The target was the alpha subunit of 2-amino-4-ketopentanoate thiolase from an unknown prokaryote.

Target sequence: MSEKCKKDDWVEIHYVVLEARERTGDIPEDTRKVPLECWIKGWAEKEGTVGEEVTIRTPANRYVKGTLTRINPEYTHTFGPCASELSAIGQELRATLKEGK

Starting minibinder: GRYRVEVYFDNDPKTAAKLRPILDDPRYARLEDPPPPGSNYYDVNLAVEDGGVVYLKTIRIERQ

Computed backbone of the complex, before any changes:
């Protein structure tokens, strides 16, 4: 059964911010070879099905389009697959994110 | 284990334009450019505004 959201549900969407060919900054060469992707949370503007394009309104009242990936996700984000390797460093990273910079 | 932390910046205007929709809510937006399999590093990507300039800040954590 395809998972569906309703208007104003808390959801997560995914979109590509920069394709690999758009990675032009002063960044490592290995980083230039992969896209920059975003998973962002907000409230769905309309009904939608997981896997389809939806528009959300973020907590900052911005409207973003992307592919619906999750309905009712955790309120806070999690780090990616390397989270276990960050455990010793994770306290410093969490403090940095708490300060907003 | 020992870790090296490096910081990189992408301030290209095209990048800045793409980051503006997510700039104000870093706790709700996760930016990923996953390393190739077998890599010894992990990147934390942040959309930042400082002095009116929007840019991508990458904190690379590298196992030594």
């Amino acid at each position: 059964m395809s998972e569906k959201c309703k208007k104003d549900d808390w959801v997560e969407i995914h979109y590509v911010v920069l394709e690999a060919r758009e990675r032009t900054g002063d960044i490592p060469e290995d980083t230039r070879k992969v896209p920059l992707e975003c998973w962002i949370k907000g409230w769905a503007e309309k009904e939608g099905t997981v896997g389809e394009e939806v528009t959300i309104r973020t907590p900052a009242n911005r409207y973003v389009k992307g592919t619906l990936t999750r309905i009712n996700p955790e309120y806070t984000h999690t780090f990616g697959p390397c989270a276990s390797e960050l455990s010793a460093i994770g306290q410093e990273l969490r403090a940095t994110l708490k300060e907003g910079k | 284990g020992r870790y090296r932390v490096e910081v990189y910046f992408d301030n290209d205007p095209k990048t800045a334009a793409k980051l503006r929709p997510i700039l104000d809510d870093p706790r709700y937006a996760r930016l990923e450019d996953p390393p190739p399999p077998g890599s010894n590093y992990y990147d934390v990507n942040l959309a930042v505004e400082d002095g009116g300039v929007v840019y991508l800040k990458t904190i690379r954590i590298e196992r030594q």

All structures and outcomes here came from computational prediction rather than laboratory measurement.

## Variant 1

Mutating the binder's aspartate 33 to serine and proline 36 to leucine left predicted binding essentially unchanged. Binder Asp33, in a loop, had formed a salt bridge with target Arg23 and rested against target Leu36. Serine instead hydrogen-bonded to target Arg23 and the backbone of target Pro35, while the new leucine reached target Val34. These exchanges may have balanced out, and the starting design remained the current lead.

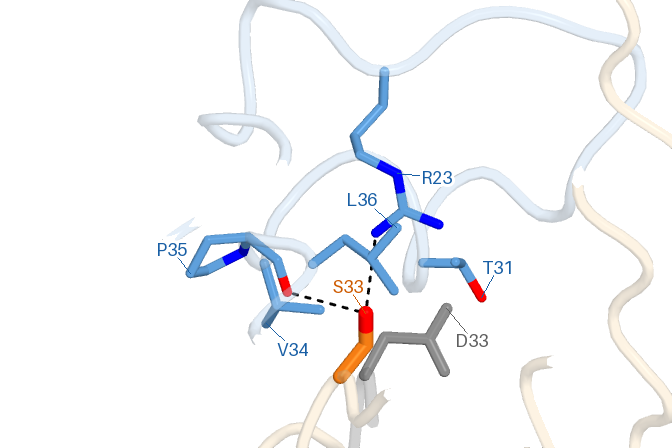
Aspartate 33 to serine near target Arg23 and Pro35, with the old side chain gray, the new one orange and target residues blue. Each close-up shows one of several predicted models, with close polar atoms joined by dashes; the text counts only contacts that most of the models share.

## Variant 2

Arginine 27 to proline, glutamate 32 to glutamine, aspartate 33 to alanine and valine 48 to tyrosine together gave a predicted loss. Binder positions 27 and 32 kept their backbone hydrogen bonds, and position 48 made no lasting contact either way. Alanine, however, had no polar side chain to offer target Arg23, a plausible cost.

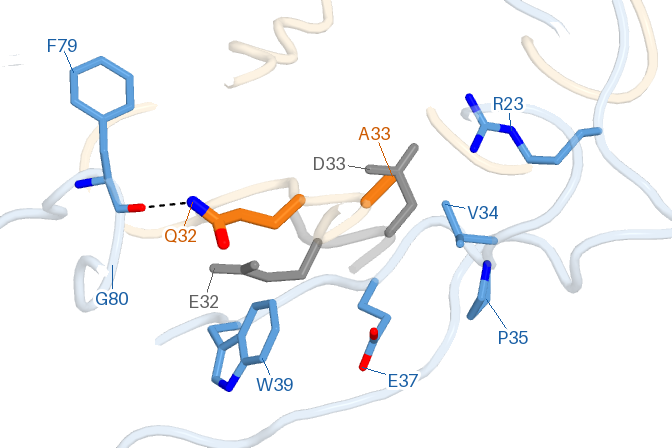
Glutamate 32 to glutamine and aspartate 33 to alanine, with target Arg23, Glu37 and Trp39.

## Variant 3

The modelled interface deteriorated sharply with tyrosine 3 to isoleucine, lysine 18 to histidine, glutamate 32 to asparagine and tyrosine 41 to aspartate. Binder Tyr41 had hydrogen-bonded to target Asp30, whereas aspartate put two negative charges close together. Binder Asn32 added contacts, but its neighbor Asp33 lost the salt bridge to target Arg23. Either disturbance could have contributed.

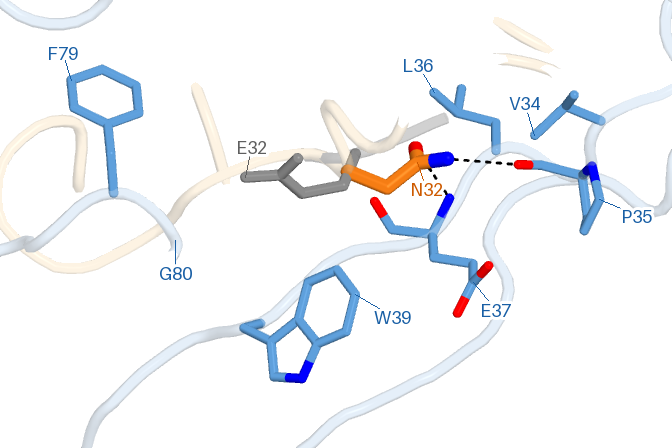
Glutamate 32 to asparagine beside target Pro35, Leu36, Glu37 and Trp39.

## Variant 4

Arginine 20 to aspartate with asparagine 45 to isoleucine was predicted to diminish binding greatly. Arg20, in the binder's helix, had only grazed target Arg62, and Asn45, in its third strand, had lain against target Leu36. The variant could not be placed reliably on the target, so no new contacts were available to explain the loss.

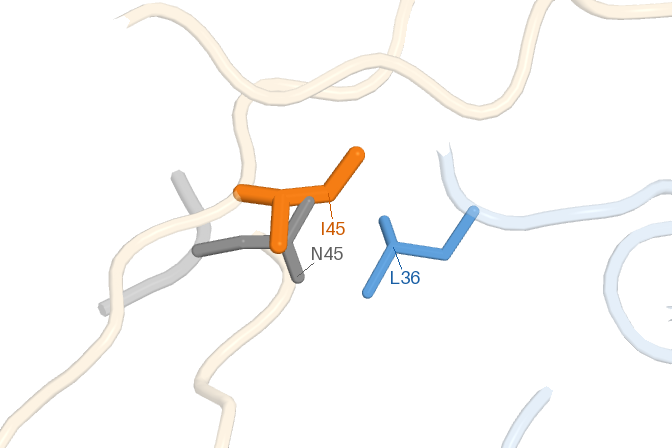
Asparagine 45 to isoleucine, with target Leu36.

## Variant 5

A predicted gain followed from aspartate 24 to glutamine, arginine 27 to glutamate, proline 36 to leucine and leucine 46 to isoleucine. Binder position 24 traded its salt bridge with target Arg62 for packing, and binder Pro21 also engaged that arginine. Binder Glu27 bonded to the backbone of target His77, and the new leucine met target Lys33 and Val34. No single mutation could be credited, and all four passed into the current lead.

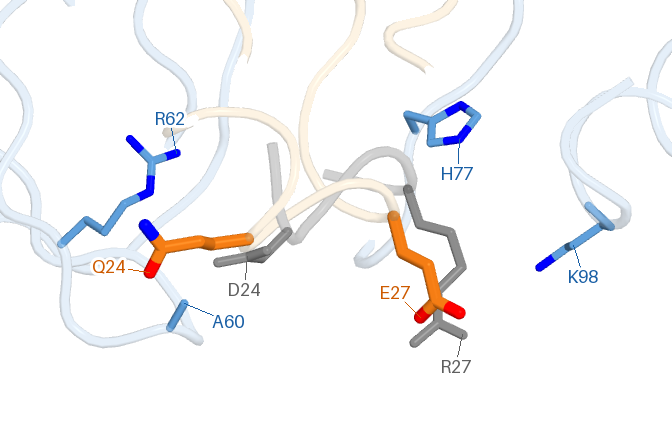
Aspartate 24 to glutamine and arginine 27 to glutamate near target Arg62 and His77.

## Variant 6

Aspartate 33 to serine with valine 44 to isoleucine was predicted to boost binding. Serine again hydrogen-bonded to target Arg23 and Pro35. In the binder's third strand, the larger isoleucine kept valine's contact with target Phe79 and also reached target Leu93. Because the serine had appeared in variant 1 without a gain, this extra hydrophobic packing was a plausible cause, though the backgrounds differed. This variant became the current lead.

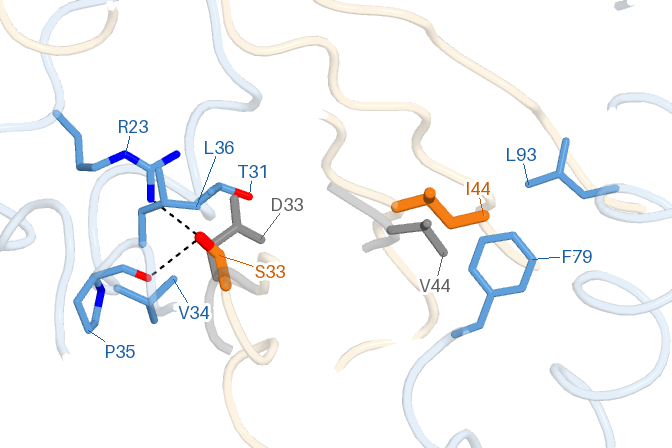
Aspartate 33 to serine and valine 44 to isoleucine, with target Arg23, Pro35, Phe79 and Leu93.

## Variant 7

Glutamine 24 to glutamate and glutamate 27 to proline were together expected to hurt. Binder Glu24 restored a salt bridge to target Arg62, but binder Pro21 stopped packing there. The new proline preserved the backbone bond to target His77. Packing around the arginine may have mattered more than charge pairing, or proline may have strained the loop.

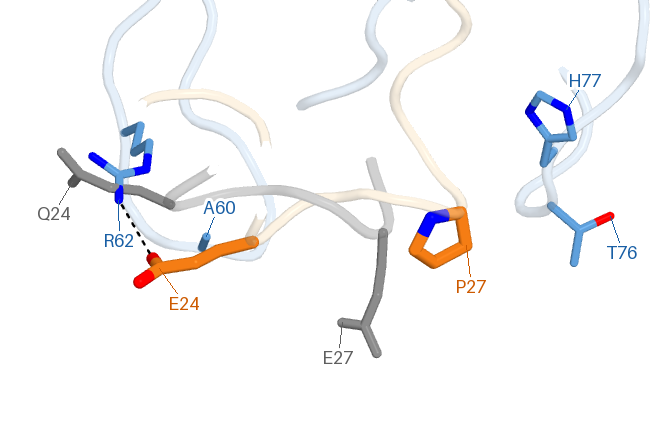
Glutamine 24 to glutamate and glutamate 27 to proline beside target Arg62 and His77.

## Variant 8

With proline 21 to tryptophan and arginine 30 to leucine, the modelled interface deteriorated. Tryptophan retained the contacts with target Arg62, while leucine kept the backbone pairing with target Trp39 and added target His77. These local contacts did not explain the loss, although binder Tyr8 and Asp10 gave up some packing on the target loop from Gly25 to Ile27.

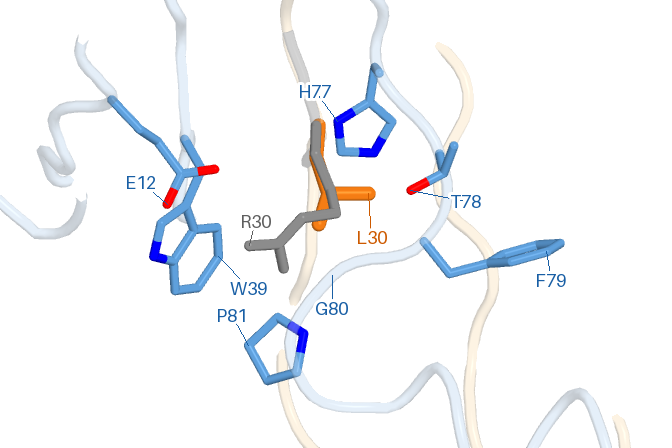
Arginine 30 to leucine among target Glu12, Trp39, His77 and Gly80.

## Variant 9

Proline 21 to tyrosine and serine 33 to tryptophan produced a large predicted loss. The original residues had engaged target Arg62 and Arg23, respectively, but the variant gave no dependable binding arrangement. Tryptophan may have been too bulky for serine's polar site, though the tyrosine could have shared the blame.

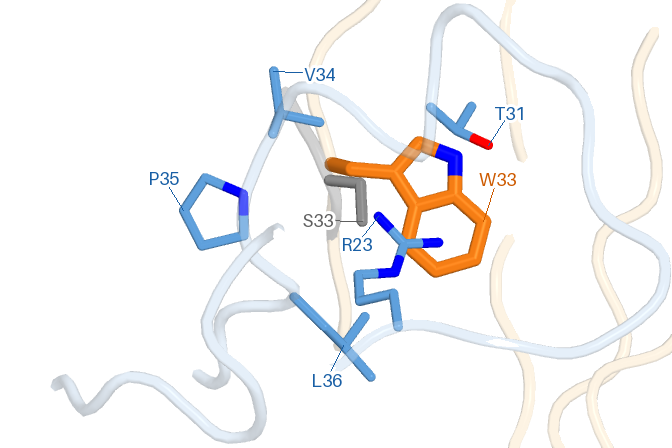
Serine 33 to tryptophan, with target Arg23, Pro35 and Leu36.

## Variant 10

Aspartate 10 to tyrosine combined with serine 33 to valine was expected to hurt severely. In the binder's first strand, position 10 shifted from target Gly25 and Ile27 to target Ile27 and Pro28. Valine touched target Leu36 but, lacking a hydroxyl, forfeited the hydrogen bonds to target Arg23 and Pro35. Hydrophobic contact appeared to be a poor substitute.

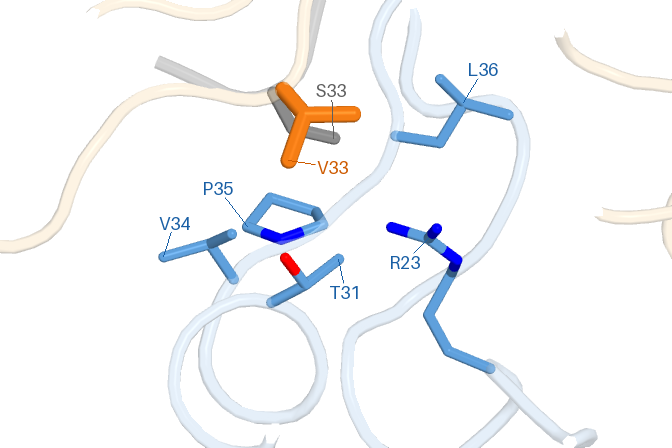
Serine 33 to valine near target Arg23, Pro35 and Leu36.

## Variant 11

Mutating tyrosine 3 to valine and tyrosine 28 to isoleucine was predicted to diminish binding. The short valine no longer reached target Ile89. Binder Ile28 kept the backbone bond to target Lys41 and found new neighbors, but lost target Tyr75. The aromatic rings may have filled these sites better than branched side chains.

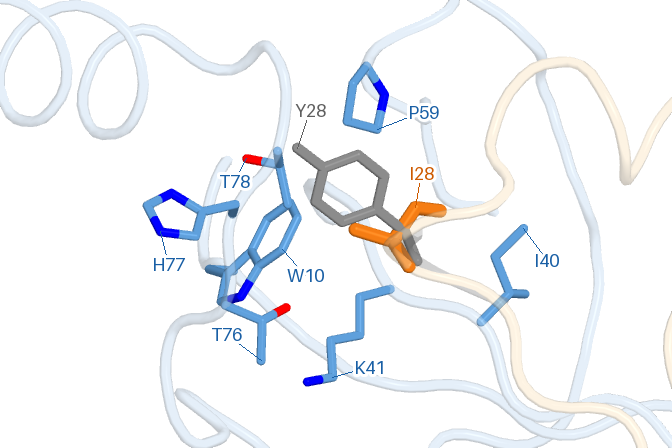
Tyrosine 28 to isoleucine among target Trp10, Ile40, Lys41 and Pro59.

## Variant 12

The modelled interface improved with aspartate 10 to valine and lysine 14 to arginine. Binder position 10 moved from target Gly25 and Ile27 to target Thr24, while position 14, in the helix, lost contact with target Glu22. Elsewhere, binder Arg30 gained a salt bridge to target Glu12. Valine suits strands and may have steadied this one, but its effect was not isolated. Both mutations entered the current lead.

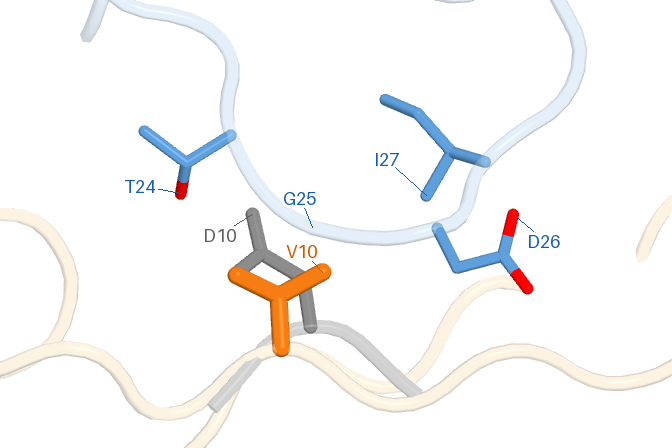
Aspartate 10 to valine beside target Thr24, Gly25 and Ile27.

## Variant 13

Arginine 2 to glycine, tyrosine 3 to valine, glutamine 24 to aspartate and glutamate 32 to proline brought a steep predicted loss. No trustworthy complex emerged. Binder Glu32 had paired with the backbone of target Glu37, and proline, which lacks an amide hydrogen, probably disrupted that pairing. Removing binder Tyr3 from target Ile89 and Glu92 may have added to the damage.

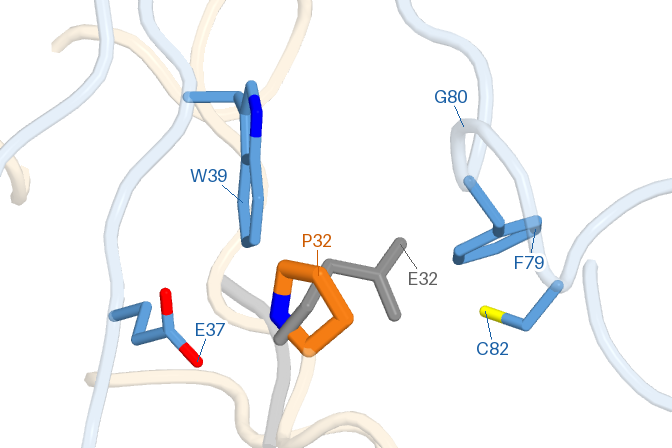
Glutamate 32 to proline, with target Glu37, Trp39 and Gly80.

## Variant 14

Glutamate 32 to phenylalanine plus serine 33 to isoleucine was predicted to diminish binding drastically. Phenylalanine preserved the strand pairing but lost the hydrogen bond to target Gly80. Isoleucine lay against target Val34 and Leu36 instead of bonding to target Arg23 and Pro35, again suggesting that this site preferred a polar partner.

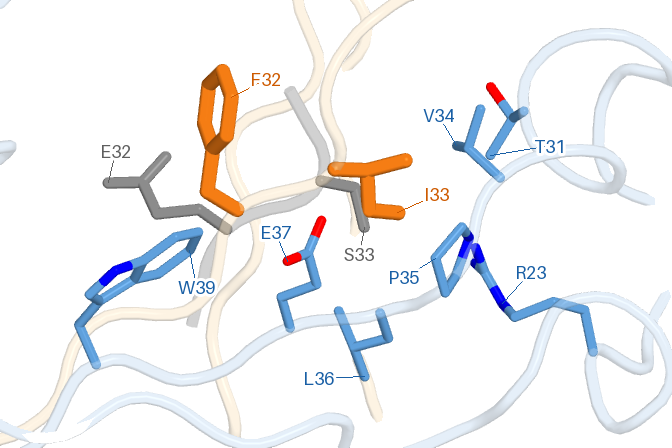
Glutamate 32 to phenylalanine and serine 33 to isoleucine near target Arg23, Leu36 and Trp39.

## Variant 15

Glutamine 24 to lysine and leucine 36 to proline made no appreciable difference to predicted binding. Lysine packed against target Arg62 as glutamine had, and proline took over leucine's contact with target Val34. Both positions seemed to tolerate these exchanges, and the current lead was retained.

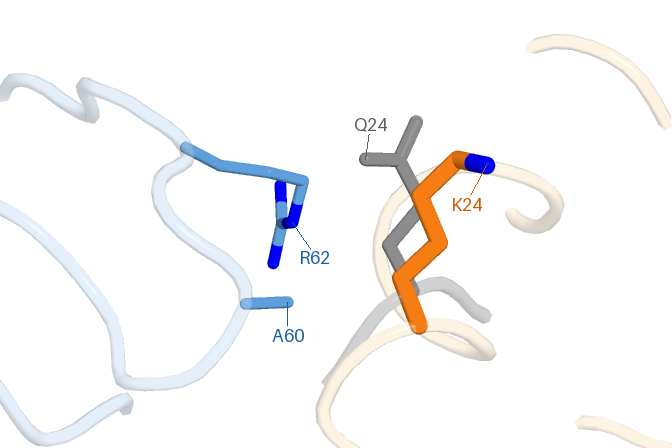
Glutamine 24 to lysine beside target Ala60 and Arg62.

## The final design

Variant 12 was the best overall, a large predicted gain over the start. It carried the mutations of variants 5, 6 and 12.

Final sequence: GRYRVEVYFVNDPRTAAKLRPILQDPEYARLESPPLPGSNYYDINIAVEDGGVVYLKTIRIERQ

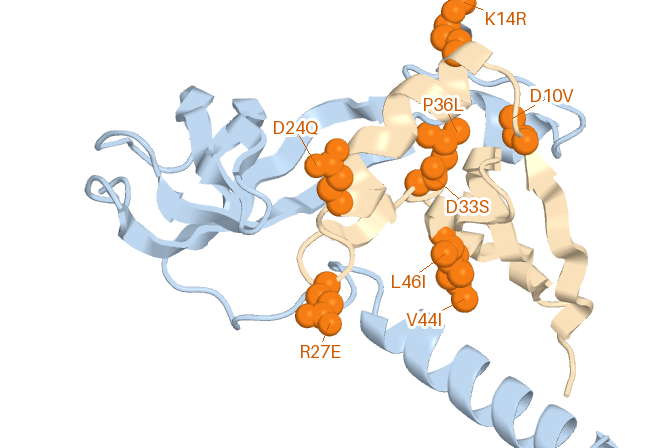
The final complex, with the target pale blue, the binder pale orange and side chains that differ from the start as orange spheres.

The predictions favored a binder whose residues 28 to 32 paired, backbone to backbone, with target Lys41, Trp39 and Glu37. Along that stretch they preferred aromatic Tyr28 against target Trp10, Pro59 and Tyr75, Arg30 near target Glu12, and Glu32 within reach of target Gly80. At binder position 33 they favored a small polar side chain, serine or aspartate, able to engage target Arg23.

Around this core, the favored binder had Tyr3 on target Ile89, Tyr41 at target Asp30, and Pro21 with glutamine or lysine at position 24 against target Arg62. Binder Val10 and Ile44 accompanied predicted gains, although Ile44 kept no steady target contact in the final model.

The predictions disfavored hydrophobic residues at binder position 33, proline at 27 or 32, acidic residues at 24 or 41, and smaller replacements for Tyr3 or Tyr28. Because every variant combined mutations, these preferences remained inferences, best supported at position 33.